# A nanobody against an ORF6C domain-containing protein

The target is an ORF6C domain-containing protein from Bacillales.

Target sequence: MGVEQETLHLGEQRRIQKAIAGKVYELESNPAVHPELFKKLYREIKSRFEVSTYKEVKREDLQEVIRYIEGWAPRKVS

Starting nanobody, numbered sequentially along the chain: DVQLVESGGGLVQPGGSLRLSCAASESDSDIPLDAWYRQGPGEQRELVAVIYPLGNTAYADSVKGRFTISRDNAKNMVYLLMSNLRPEDTAVYYCNRGADTPWGQGTQVTVSS

Computed backbone of the complex, before any changes:
């Protein structure tokens, strides 16, 4: 079961970056909180997609990564 | 792991300027943003400046208009240009790049006449 070695092109990498930024800004307007939210979301993407950097996400998974980001929220206890 | 080394601190008079540098090791790091923090005597570490992945910046109110964060991705460097320094800027300054990045030793900035 082989994994394609195609990595994201620069535009695709930027698309992920824009999606992350858009989500963080939607969740929080205070810059003091932004580093924590960016750290958490980047970490959760790497964990979910089993990569050491978001740039290693396979091109075939790009849409799934974007949808994951768009639906992401920090965990809350209800 | 990425190791971050802060440098450029020192003793400076009020109104003076310093440029802090943050060098990252060449170990692989996908840090989504770069930030400078500071910790004064007996205080908690506080955010000073952040540069976001897309290049926009934000600053703590206490340093707006006096400090500028910048990044040189080709050299793997982050800078903090500090101008019009005040005694209350005295602190150990740290850079940090993300969730799994350990804190460095920092660089001392002392503003005193």
């Amino acid at each position: 079961m082989g994994v394609e070695q195609e990595t994201l092109h620069l535009g695709e990498q930027r698309r992920i970056q824009k999606a992350i930024a858009g989500k963080v800004y939607e969740l929080e307007s205070n810059p003091a909180v932004h580093p924590e939210l960016f750290k958490k979301l980047y970490r959760e993407i790497k964990s979910r997609f089993e990569v050491s950097t978001y740039k290693e996400v396979k091109r075939e998974d790009l849409q799934e990564v974007i949808r994951y980001i768009e639906g992401w929220a920090p965990r809350k206890v209800s | 792991d990425v190791q971050l080394v802060e440098s450029g601190g020192g003793l400076v008079q009020p109104g003076g300027s310093l440029r802090l540098s943050c060098a990252a090791s060449e170990s692989d790091s996908d840090i989504p943003l770069d930030a400078w923090y500071r910790q004064g005597p007996g205080e908690q570490r506080e955010l000073v400046a952040v540069i976001y992945p897309l290049g926009n910046t934000a600053y703590a109110d206490s340093v707006k208009g006096r400090f500028t964060i910048s990044r040189d991705n080709a050299k793997n460097m982050v800078y903090l240009l500090m101008s019009n320094l005040r005694p209350e800027d005295t602190a150990v300054y740290y850079c940090n790049r993300g969730a799994d990045t350990p804190w460095g030793q920092g660089t001392q900035v002392t503003v005193s006449s």

All structures and outcomes described here are computed predictions, and none has been measured in the laboratory.

## 1. L to D at position 33

In the starting design, L33 of the binder's CDR1 rests against target residues P35 and F38. Applied to this design, the change to D is predicted to disfavor binding.

The variant cannot be placed reliably on the target. Proline and phenylalanine offer a nonpolar surface, so a carboxylate here would probably give up water without gaining a polar partner. L33 stays.

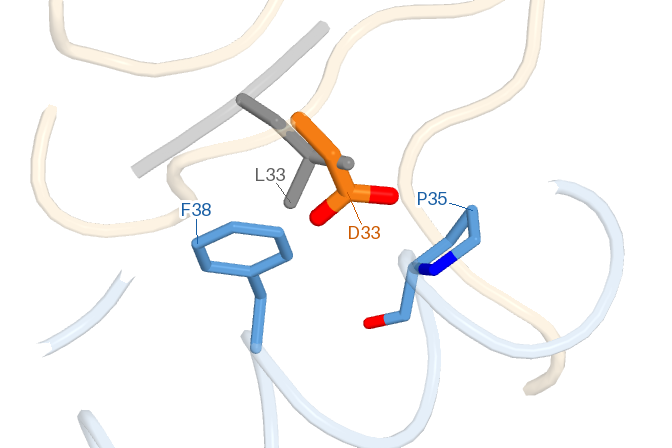
L to D at binder position 33 beside target P35 and F38, with the old side chain in gray, the new one in orange and target residues in blue. In every panel, a dashed line is a polar contact in that particular model; only those that persist from model to model count as bonds in the text.

## 2. G to Y at position 98

G98, in the binder's CDR3, has no side chain and only grazes target K39. I would call the change to Y a large gain for predicted binding.

Y98 lies against target F38, K39 and Y42. Elsewhere, binder L54 picks up target Q17, while binder P32 loses Y42. The ring likely fills space that glycine leaves empty, meeting aromatic neighbors and the hydrocarbon stem of the lysine. This variant becomes the best design so far.

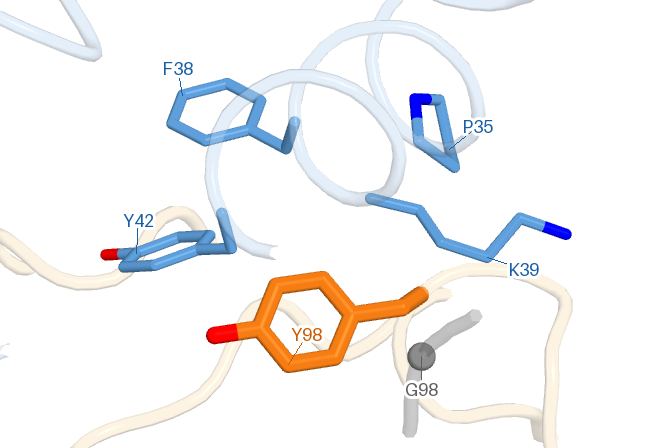
G to Y at binder position 98, with target P35, F38, K39 and Y42.

## 3. L to N at position 33

Binder L33 still contacts target P35 and F38, now in a design carrying Y98. Should it be changed to N, recognition of the target is expected to deteriorate sharply.

Again no dependable binding arrangement emerges. Asparagine is neutral, so charge alone is unlikely to explain the earlier result with aspartate. Both side chains are polar and shorter in hydrocarbon reach than leucine, which suggests that this patch needs nonpolar cover. Leucine is retained.

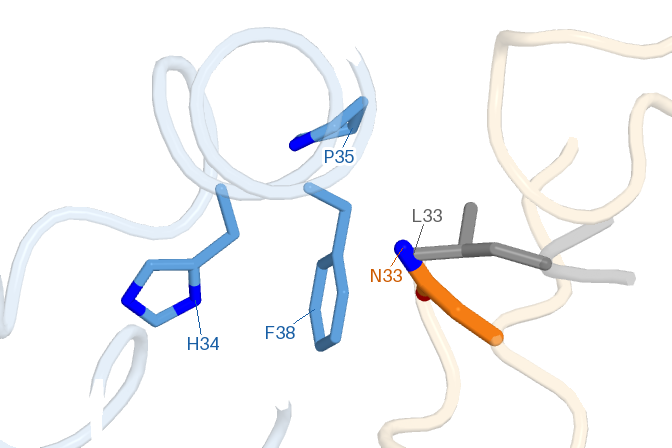
L to N at binder position 33, with target H34, P35 and F38.

## 4. L to V at position 54

L54, in the binder's CDR2, leans on target Q17 and K18. The change modeled here is to V, and it appears to impair binding severely.

V54 keeps the contact with K18 but loses Q17. Valine is still hydrophobic, but it is a carbon shorter and branches next to the backbone, so it probably cannot span both target side chains. The change is dropped.

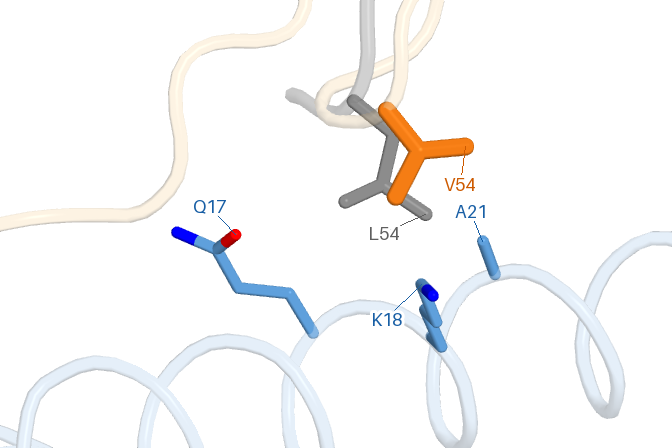
L to V at binder position 54, with target Q17, K18 and A21.

## 5. L to Y at position 54

The same binder leucine, lying across target Q17 and K18, now changes to Y. The computed verdict is much weaker binding than for the best design so far.

The model finds no convincing placement for this variant, so there are no new contacts to interpret. With valine also faring poorly, the site may require a particular shape, which a long, flat ring does not supply. L54 remains.

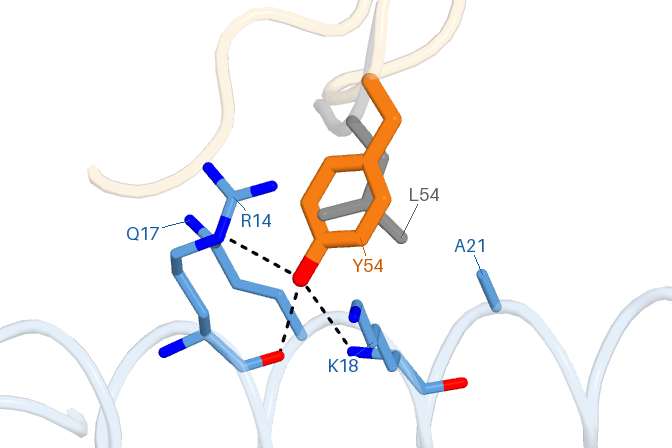
L to Y at binder position 54, with target R14, Q17, K18 and A21.

## 6. Y to F at position 98

Binder Y98 touches target F38, K39 and Y42, and the change to F removes only its hydroxyl group. Applied to the best design so far, this is predicted to disfavor binding.

F98 makes no lasting contact with the target, and binder P32 regains Y42. An aromatic ring alone thus seems insufficient. The hydroxyl may help hold the ring in place, but no hydrogen bond is identified for Y98, so the contacts leave the reason open. Tyrosine is kept.

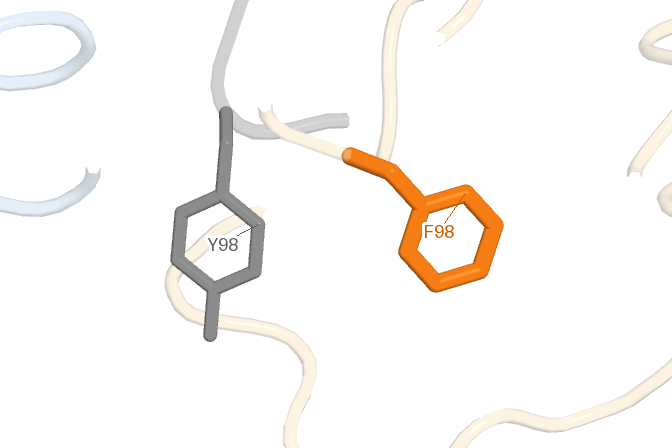
Y to F at binder position 98, with the old binder superimposed on the new pose and no target residue near enough to be drawn.

## 7. D to Y at position 30

D30, in the binder's CDR1, hydrogen-bonds to target T53 and sits against Y54. I would call its change to Y a heavy loss for predicted binding.

Y30 merely brushes target Y42 and Y54. The hydrogen bond to T53 disappears, and binder L54 loses target Q17. A compact hydrogen-bond acceptor probably suits this spot, where a target loop enters a helix, better than a bulky ring does. D30 stays.

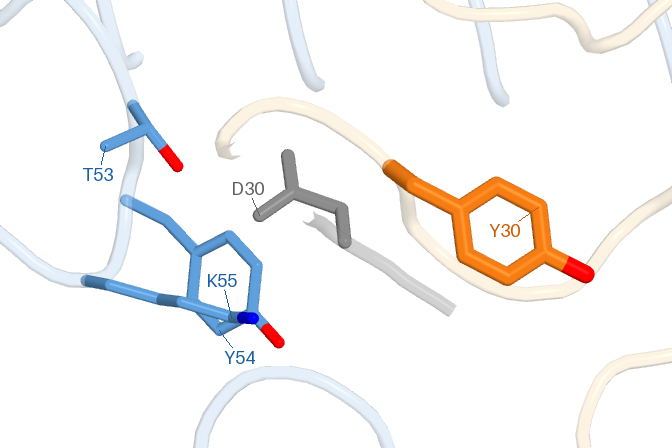
D to Y at binder position 30, with target T53, Y54 and K55.

## 8. I to D at position 31

I31, the next residue in the binder's CDR1, has no consistent contact with the target. Should it be changed to D, recognition is expected to improve.

D31 forms a salt bridge with target K55. The likely benefit is that a hydrophobic side chain doing little at the interface gives way to one that complements a nearby positive charge. Unlike aspartate at position 33, this one has a partner. The variant, carrying D31 and Y98, becomes the best design so far.

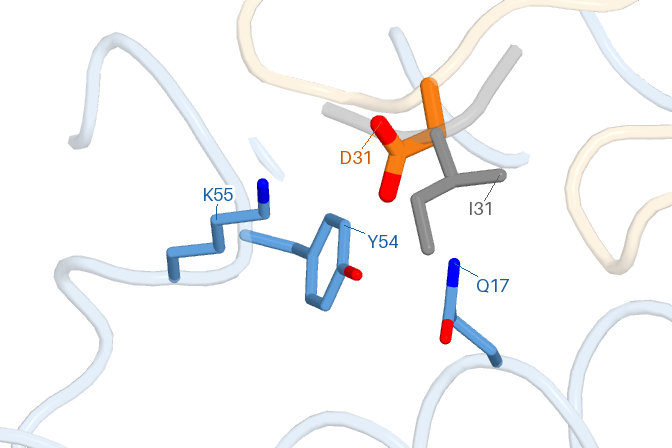
I to D at binder position 31, with target Q17, Y54 and K55.

## 9. P to M at position 53

In the best design so far, P53 of the binder's CDR2 nestles against target F38 and Y42. The change modeled in this case is to M, and it appears to impair binding greatly.

M53 keeps F38 but trades Y42 for Q17. Binder L54 loses its own contact with Q17, while binder L33 gains target H34. Methionine may displace its neighbor, and removing proline may also loosen the loop. The design keeps P53.

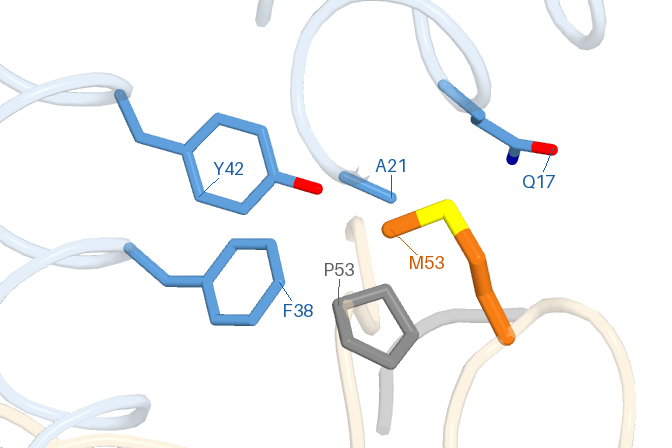
P to M at binder position 53, with target Q17, A21, F38 and Y42.

## 10. P to R at position 53

Binder P53, against the rings of target F38 and Y42, changes this time to R. The prediction is far weaker binding than for the best design so far.

No trustworthy complex is obtained. Arginine brings positive charge to a target face already bearing several lysines, but uncharged methionine also does badly. The simpler inference is that long, flexible side chains are poor substitutes for a compact ring that restrains the backbone. Proline remains.

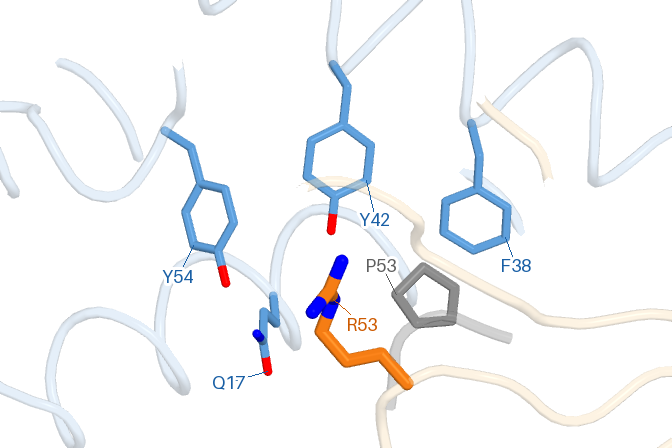
P to R at binder position 53, with target Q17, F38, Y42 and Y54.

## 11. V to F at position 50

V50, in the binder's CDR2, makes only a glancing contact with target P31. Applied to the best design so far, the change to F is computed to disfavor binding.

F50 lies against target P31 and P35. Binder L33 gains H34, and new hydrogen bonds involving backbone link binder D31 to target Y42 and binder P53 to target Q17. However, binder L47 and A58 both lose P31. The ring may push these neighbors off the target, showing how added contacts can come at a cost. V50 is retained.

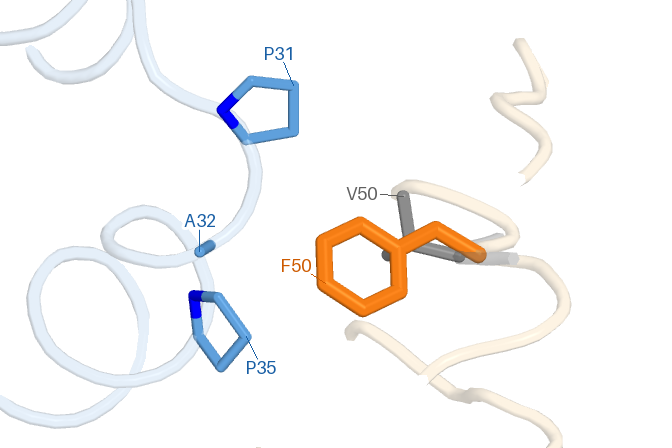
V to F at binder position 50, with target P31, A32 and P35.

## 12. S to H at position 29

S29, in the binder's CDR1, is linked to target K55 by a backbone hydrogen bond. I would call the change to H about neutral for predicted binding.

H29 preserves that bond, although binder P53 loses target Y42. The interaction apparently depends little on the side chain at position 29, which would explain the tolerance. With no clear advantage to histidine, serine stays.

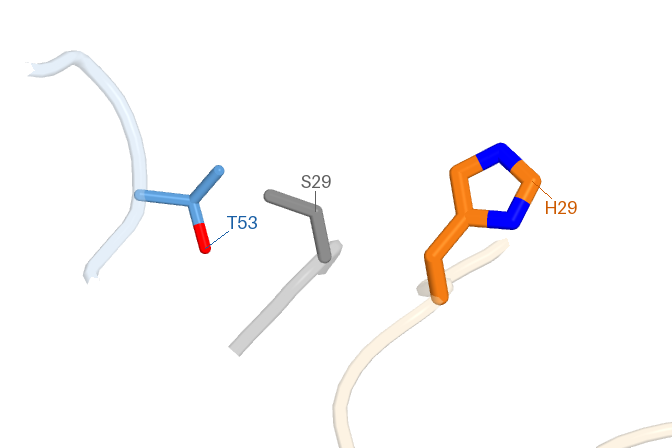
S to H at binder position 29, with target T53.

## 13. Y to I at position 98

Binder Y98 lies against target F38, K39 and Y42. Should it be changed to I, recognition of the target is expected to deteriorate.

Of these partners, I98 reaches only K39. Binder D31 gains target Q17, while binder D30 loses its packing against Y54. Isoleucine probably lacks the reach and flat face needed here. Since phenylalanine also falls short, the site seems to favor the whole tyrosine side chain, and Y98 is kept.

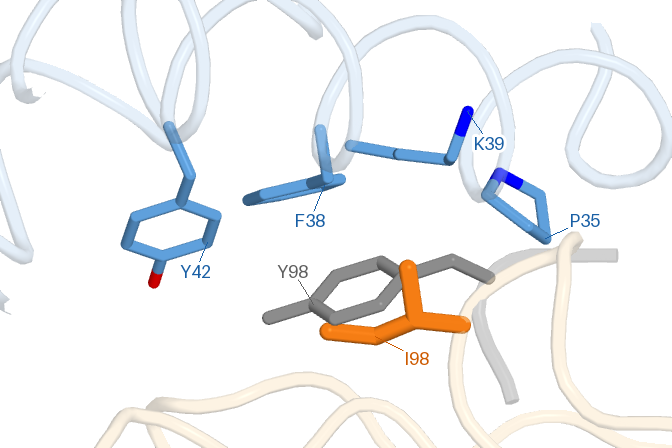
Y to I at binder position 98, with target P35, F38, K39 and Y42.

## 14. L to W at position 54

Binder L54 spans target Q17 and K18. Here the change to W is modeled, and it appears to impair binding.

W54 touches Q17 but gives up K18, the reverse of valine. Neither the smaller side chain nor the aromatic ones reproduce leucine's hold on both residues, which points to shape as the likely requirement. Leucine stays.

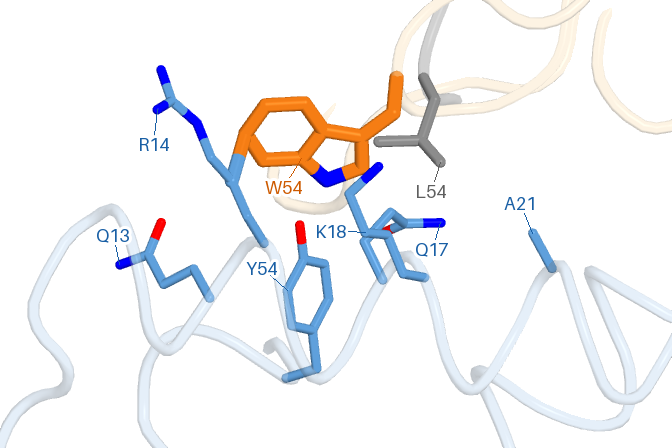
L to W at binder position 54, with target Q13, R14, Q17, K18, A21 and Y54.

## 15. Y to T at position 52

Y52, in the binder's CDR2, sits among target Y25, H34 and F38 and hydrogen-bonds to H34. For the change to T, the computed result is much weaker binding than for the best design so far.

The variant has no reliable position on the target. Threonine retains a hydroxyl but is probably too short to deliver it to H34 or to fill the space among the target's rings. This variant cannot separate those two roles. Y52 remains.

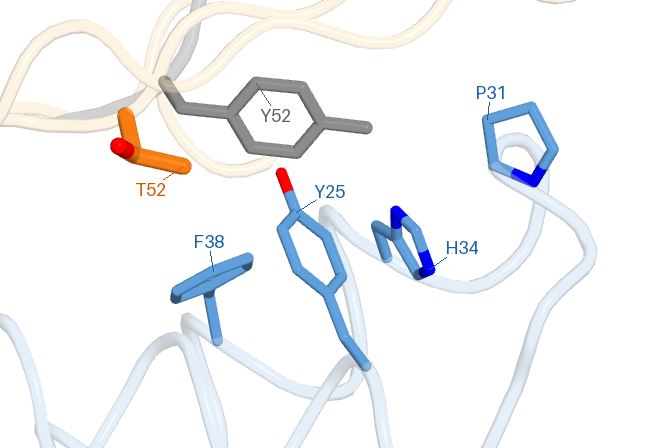
Y to T at binder position 52, with target Y25, P31, H34 and F38.

## 16. L to I at position 33

Binder L33 rests on target P35 and F38, and the change to I moves its branch point closer to the backbone. Applied to the best design so far, this is predicted to favor binding strongly.

I33 keeps both contacts and adds target H34. Binder D31 gains a backbone hydrogen bond with target Y42, while binder P53 loses Y42 and binder Y98 loses F38. Isoleucine preserves the nonpolar character that aspartate and asparagine lack, and its shape probably fits this patch more closely than leucine's. The change is carried forward.

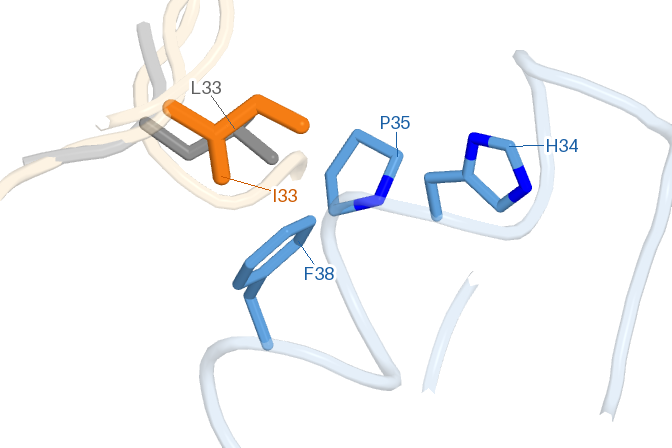
L to I at binder position 33, with target H34, P35 and F38.

## The final design and what the target favors

The best design overall combines G to Y at position 98, I to D at position 31 and L to I at position 33. It is predicted to bind far better than the starting nanobody, and its interface is modeled with confidence.

Final sequence: DVQLVESGGGLVQPGGSLRLSCAASESDSDDPIDAWYRQGPGEQRELVAVIYPLGNTAYADSVKGRFTISRDNAKNMVYLLMSNLRPEDTAVYYCNRYADTPWGQGTQVTVSS

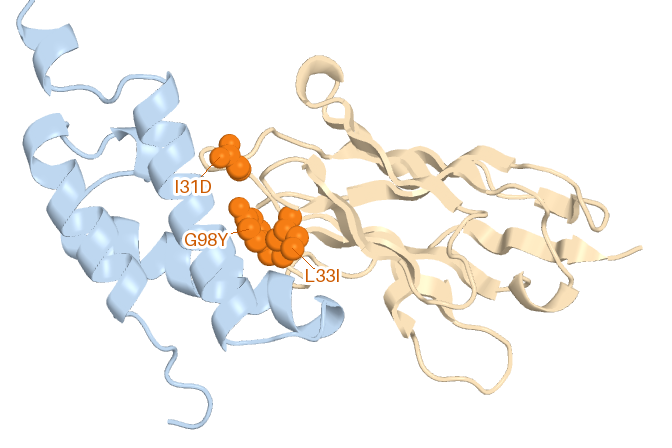
The whole final complex, with the target in pale blue, the binder in pale orange and the side chains that differ from the start as orange spheres.

The predictions favor close-fitting nonpolar and aromatic side chains around target H34, P35 and F38. Binder position 33 does best with isoleucine, and position 52 with a tyrosine that also meets target Y25 and hydrogen-bonds to H34. Proline suits position 53, against target Q17 and F38, and leucine suits position 54, across Q17 and K18. Position 98 favors tyrosine, against target K39 and Y42.

Beside this core, the predictions favor aspartates at binder positions 30 and 31. In the final model, D30 forms a salt bridge with target K46 and hydrogen-bonds to T53 and the backbone of Y54. D31 pairs with target K55 and hydrogen-bonds to Q17 and Y54. Further contacts come from binder positions that were not varied: L47 and A58 meet target P31, N56 hydrogen-bonds to Y25, A99 touches P35, and D100 pairs with K39.

The predictions argue against small polar residues at position 33, a short side chain at 52, long flexible ones at 53, valine or large rings at 54, and aromatic bulk at 30 or 50. Neither phenylalanine nor isoleucine matches tyrosine at 98, whereas position 29 tolerates histidine. Overall, they favor a precise fit against the target's rings, with acidic side chains placed where its lysines can meet them.